The surface this nanobody covers is a mostly helical face of a PhoU domain-containing protein from Bacillaceae, a mix of charged, polar and hydrophobic side chains. Every structure and binding effect here is computed, with nothing measured.

The target: MQGEEKLIKALYLCGEDCSSTAIEAFAAANAGEIELAHKKLKEADDSYNCGRAIQLSIIKDTDGKGYREKVLAENYLLLAMNMNNMVREYVRSL

The starting nanobody, which has no reliable predicted pose: QVQLVESGGGLVQAGGSLRLSCGASGTNFRVLLNGWYRQASGKQRELVASITRSGSTDYADSVKGRFTISRDNAKNTVYLQMNSLKPEDTAVYYCKADVLRSGPVDDYWGQGTQVTVSS

Numbering is sequential along each chain, with no antibody scheme. Mutations are always in the binder, and each mutant is compared with the baseline, the best design so far.

P104R replaces a CDR3 proline whose contacts are unknown. Is it worth synthesizing? Likely yes: predicted binding is far better, and this becomes the baseline. A pose emerges, yet R104 only grazes target C50. That hardly explains the gain; perhaps removing proline frees the loop.

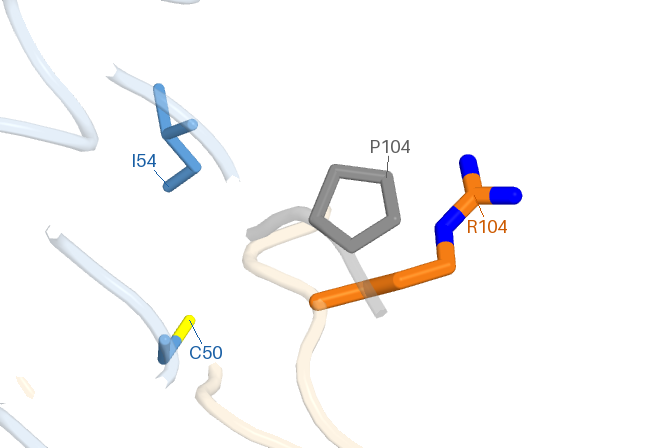
P104R near target C50 and I54, with the old side chain gray, the new one orange and target residues blue. Only one of the repeated predictions is pictured each time, with dashes for its possible hydrogen bonds; the text follows the consensus of the predictions, so the two can differ.

L32R changes a CDR1 leucine resting on target L13 and D17. Does it strengthen the hold? No, computed binding is far weaker, with no dependable pose. In these surroundings, the long, charged side chain apparently finds no good fit.

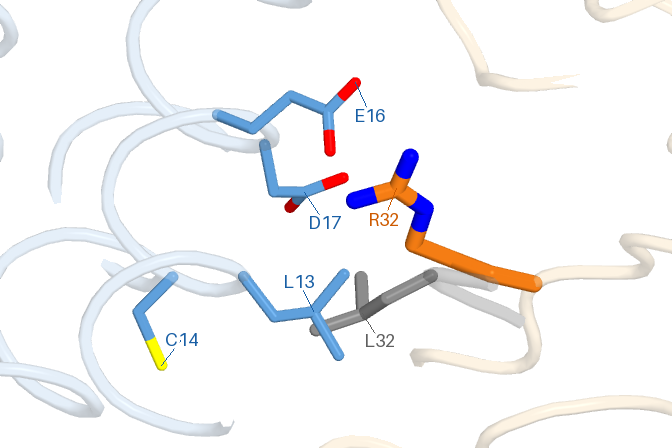
L32R beside target L13, C14, E16 and D17.

Take R30S, L33Y, D98Q and R104I together. R30 pairs with target D17 and hydrogen-bonds to S47 and the E43 backbone. L33 and D98 lie against target L13, D98 also pairs with K9, and R104 grazes C50. Would ordering this give a better binder? No, a far worse predicted one, without a settled pose. Removing salt bridges is a plausible cause, though no mutation is isolated.

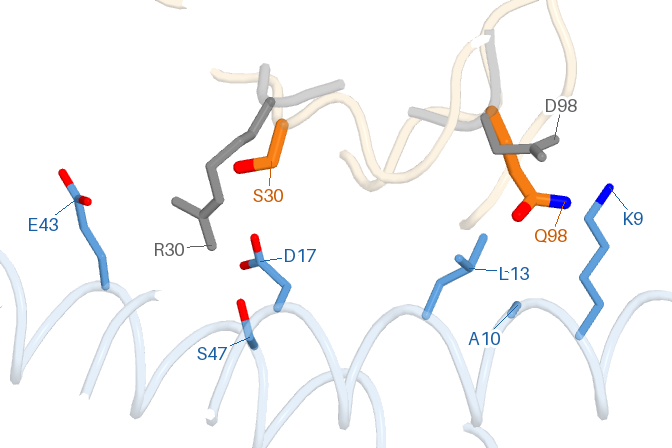
R30S and D98Q laid onto the baseline pose, near target K9, L13, D17, E43 and S47.

Is L33Y alone, replacing the CDR1 leucine against target L13, worth making? Probably not; predicted binding looks unchanged, and the baseline stays. The ring reaches target K9 as well as L13, so there seems to be room for it but little reward.

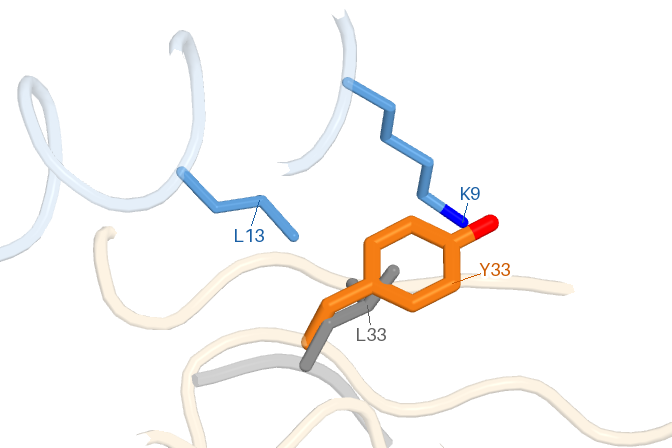
L33Y beside target K9 and L13.

Now combine L32F, L33W, S54L and D98Y. Both leucines touch target L13, with L32 also on D17; S54 in CDR2 brushes E16 and S20, and D98 pairs with K9. Does the grip tighten? No, modelled binding weakens. F32 adds target C14, W33 and Y98 lie on K9 and L13, and L54 rests on S20. The extra packing may not repay the lost salt bridge to K9.

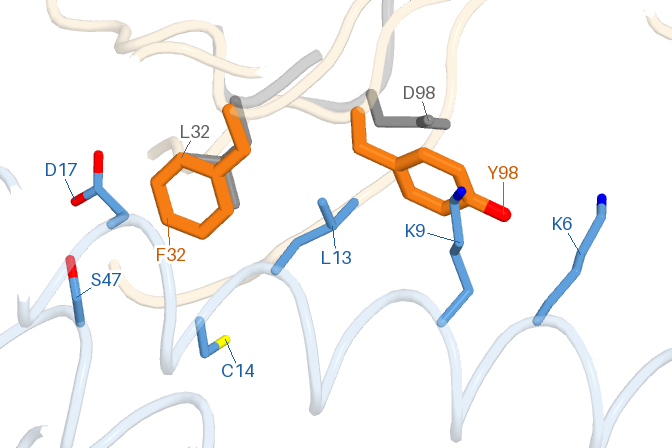
L32F and D98Y among target K9, L13, C14 and D17.

Consider F29L, L32Y, S102N and G103L. F29 and S102 have no lasting contacts, L32 sits on target L13 and D17, and G103 skims C50. Should we order it? No, it is predicted to be far worse, and no pose holds. Added bulk at 32 or 103 could be responsible, but we cannot separate the changes.

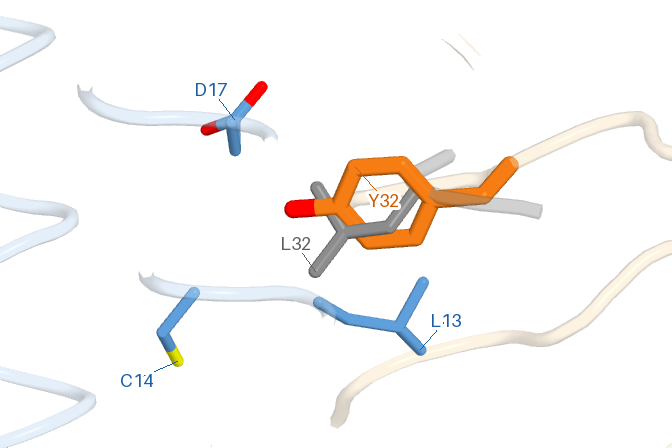
L32Y beside target L13, C14 and D17.

L32R, L33Y and L100I replace the CDR1 leucines on target L13 and D17, and a CDR3 leucine on C50. Is this worth synthesizing? Likely yes: computed binding is far better, and all three enter the baseline.

The pose shifts. R32 lies along target L13, C14, S47 and C50, forming a salt bridge with D17 and a hydrogen bond to S47. Y33 covers target K9 and L13, while I100 nestles among A10, L13, C14, C50 and I54. The backbone of binder G103 now bonds to target S57. Since neither L32R nor L33Y helped alone, the mutations probably cooperate, perhaps with isoleucine seating the binder where arginine fits.

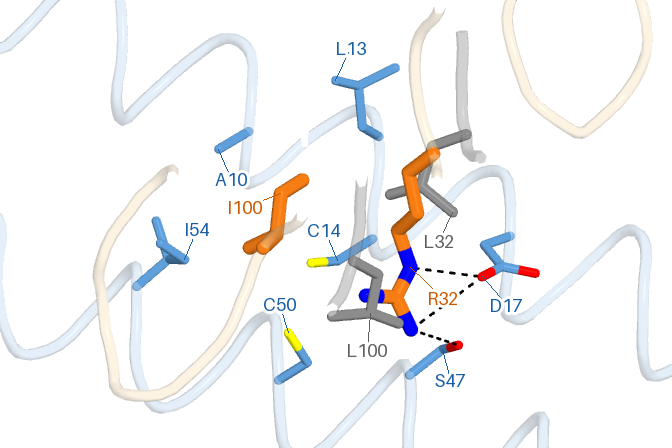
L32R and L100I among target A10, L13, C14, D17, S47, C50 and I54.

What of T52N, G103N and V105T? T52 touches target L13 and hydrogen-bonds to E16. The backbones of G103 and V105 bond to target S57 and Q2 respectively, and V105 leans on K6. Is the hold stronger? No, it is predicted to be far weaker, with no reliable pose. More polar side chains may spoil the packing, or asparagine may distort the loop at 103.

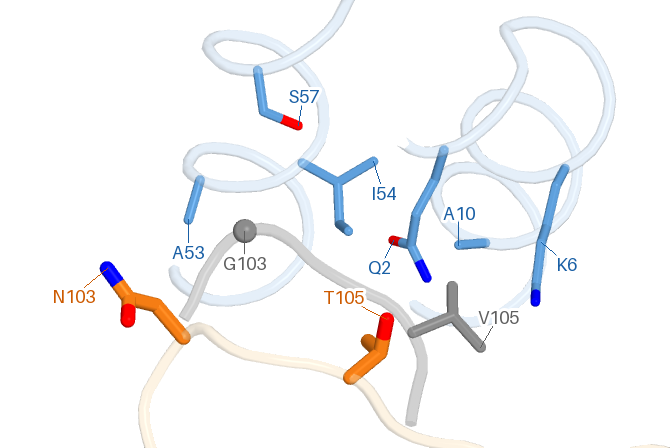
V105T and G103N laid onto the baseline pose, near target Q2, K6, I54 and S57.

Try Y33L, G103L, R104P and D107E. Y33 covers target K9 and L13, G103 bonds to S57, R104 rests on Q2, and D107 pairs with K6. Would this be a better purchase? No, the modelled binder is far worse and has no clear pose. Swapping out glycine and restoring proline next door could restrict CDR3, though the blame cannot be assigned.

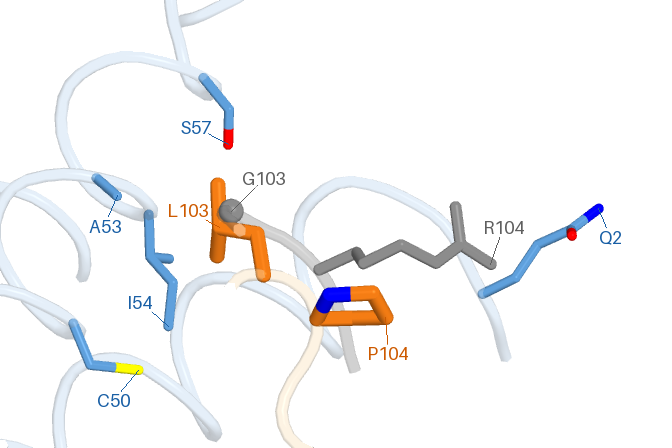
G103L and R104P near target Q2, C50, A53, I54 and S57.

Y33R, D58E and G103L change the ring on target K9 and L13, a CDR2 residue without steady contacts, and the glycine bonded to S57. Are they worth making? No, binding is expected to be far worse, and the pose dissolves. Arginine beside target K9 might be repelled, but G103L is also a suspect.

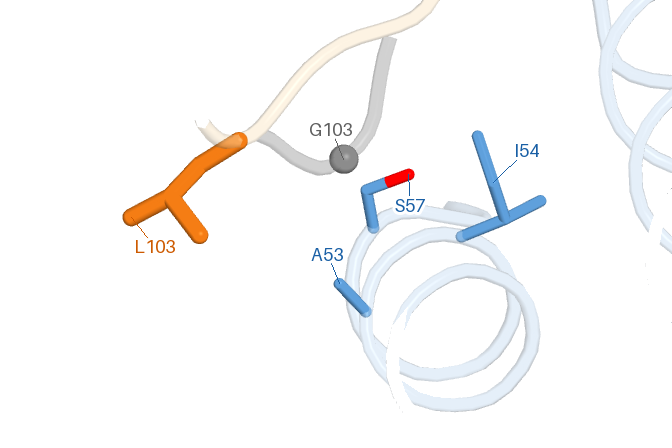
G103L laid onto the baseline pose, near target A53, I54 and S57.

Does G103L by itself, at that backbone bond to target S57, strengthen binding? No, the prediction is far weaker, again without a trustworthy pose. This mutation alone could therefore account for both preceding losses. The loop probably needs glycine's small size or backbone freedom.

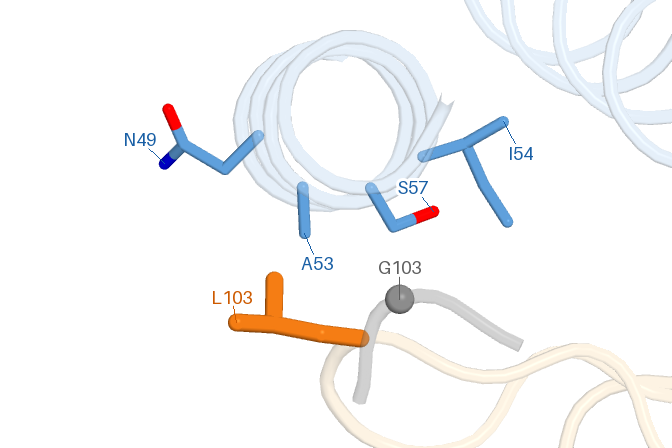
G103L laid onto the baseline pose, near target N49, A53, I54 and S57.

Would G103K, a flexible, charged replacement for the same glycine facing target S57, be a better order? No, it is computed to be far worse. K103 rests on target A53, but the S57 bond disappears and the pose shifts, pulling binder R32 off L13 and C14. The trouble seems to extend beyond leucine's particular chemistry.

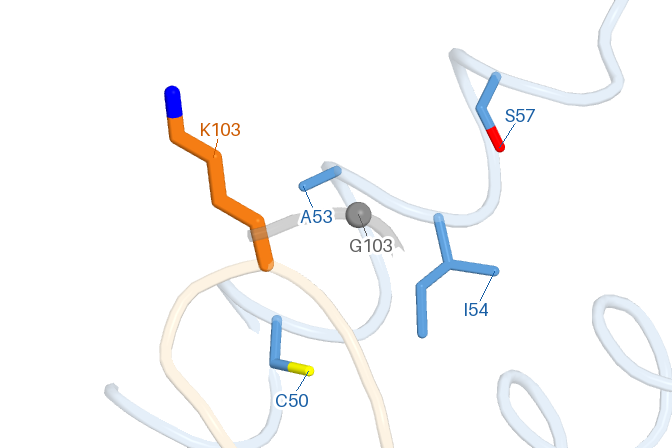
G103K near target C50, A53, I54 and S57.

R32F replaces the arginine that spans target L13, C14 and C50 and bonds with D17 and S47. Is it worth synthesizing? No, predicted binding is far worse. The ring touches only target A10 and L13, and binder T52 loses its hydrogen bond to E16. In this pose, the site appears to want both a long stem and a charged tip.

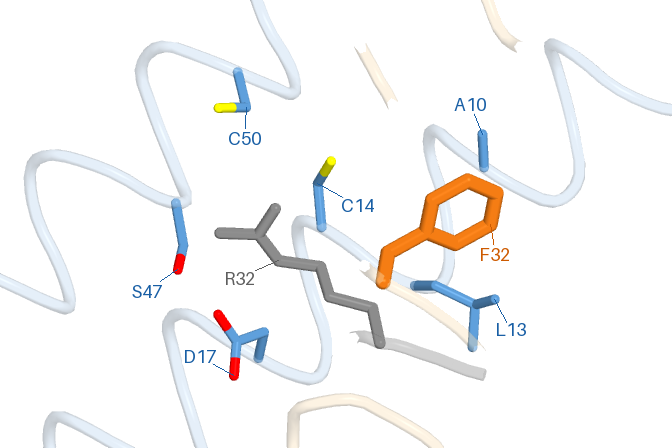
R32F among target A10, L13, C14, D17, S47 and C50.

V31I, D58E, D98E and V99T alter residues across the three CDRs, none now in steady contact with the target. Do they strengthen the hold? Yes, modelled binding is stronger, and all four join the baseline. E98 forms a salt bridge with target K9, while the others remain out of contact and binder I100 lets go of C50. Glutamate's longer reach is an attractive explanation, but it is not tested alone.

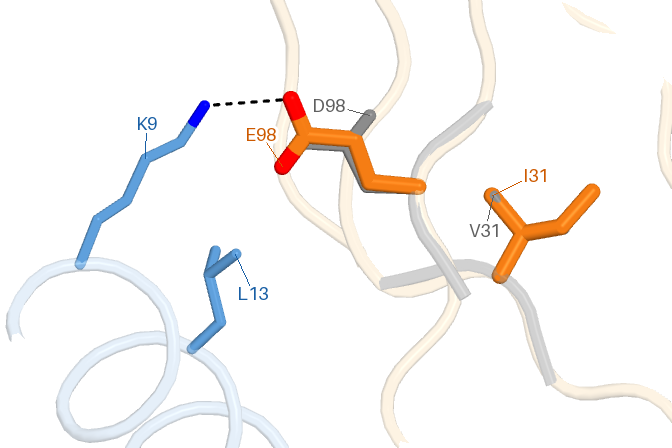
D98E and V31I, shown with target K9 and L13.

I100L swaps the isoleucine among target A10, L13, C14 and I54 for its isomer. Would ordering it improve matters? No, the predicted binder is far worse, with no stable pose. Branching close to the backbone seems to matter here. R32 also lacked a pose earlier when paired with L100, which supports the idea that it depends on I100.

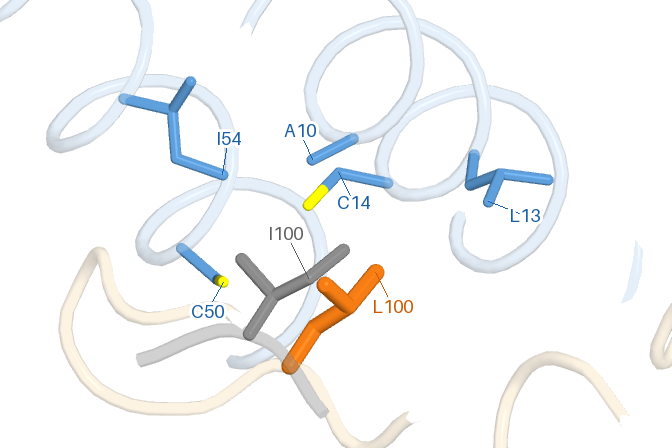
I100L among target A10, L13, C14, C50 and I54.

Take R32S, Y33F, E98T and S102A. R32 packs along target L13 and C14 and bonds to D17 and S47, Y33 covers K9 and L13, E98 pairs with K9, and S102 brushes A53. Is this mutant worth making? No, computed binding is far worse. S32 still hydrogen-bonds to target D17, F33 keeps only L13, and T98 and A102 barely reach the target. The pose shifts, and binder G103 loses target S57. The missing salt bridges at 32 and 98 probably contribute.

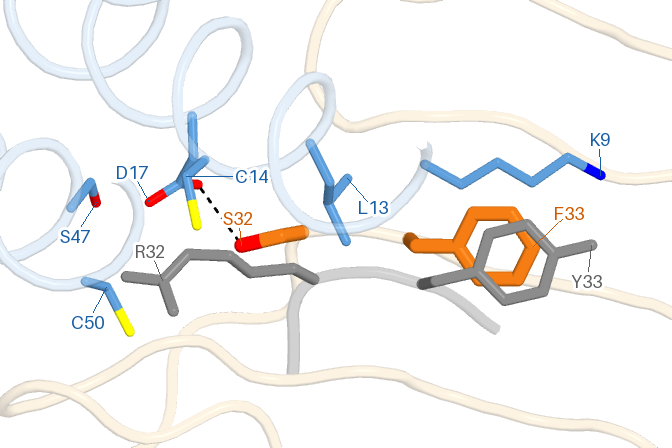
R32S and Y33F near target K9, L13, C14, D17, S47 and C50.

The best design carries V31I, L32R, L33Y, D58E, D98E, V99T, L100I and P104R. It has a confident modelled interface and is predicted to bind far better than the start.

Its sequence: QVQLVESGGGLVQAGGSLRLSCGASGTNFRIRYNGWYRQASGKQRELVASITRSGSTEYADSVKGRFTISRDNAKNTVYLQMNSLKPEDTAVYYCKAETIRSGRVDDYWGQGTQVTVSS

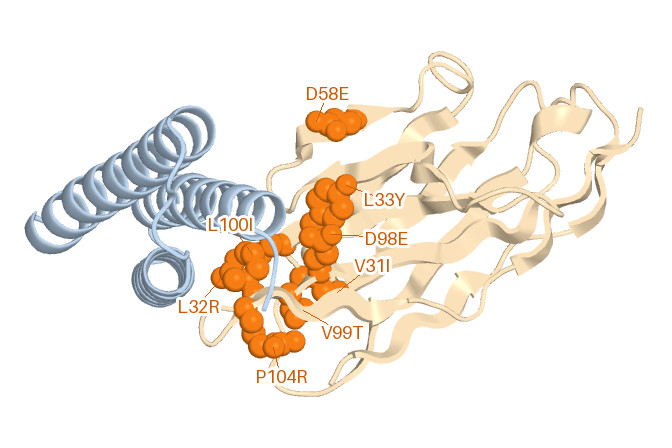
The whole final complex, with the target pale blue, the binder pale orange and side chains that differ from the start as orange spheres.

So what does this target want? The predictions favor a closely fitted hydrophobic center, with binder I100 against target A10, L13, C14 and I54. Alongside isoleucine, they favor arginine at 32, its stem on target L13 and C14 and its tip at D17 and S47. Tyrosine at 33 covers target K9 and L13, though it brings no gain alone.

Around that center, the modelled interface matches charges: binder R30 with target D17 and E43, E98 with K9, and D107 with K6. Binder T52 and S54 offer hydroxyls to target E16, while the backbones of G103 and V105 bond to target S57 and Q2. The predictions favor keeping glycine at 103 and avoiding leucine at 100, proline at 104, and combinations that trade salt bridges for bulk or neutral side chains.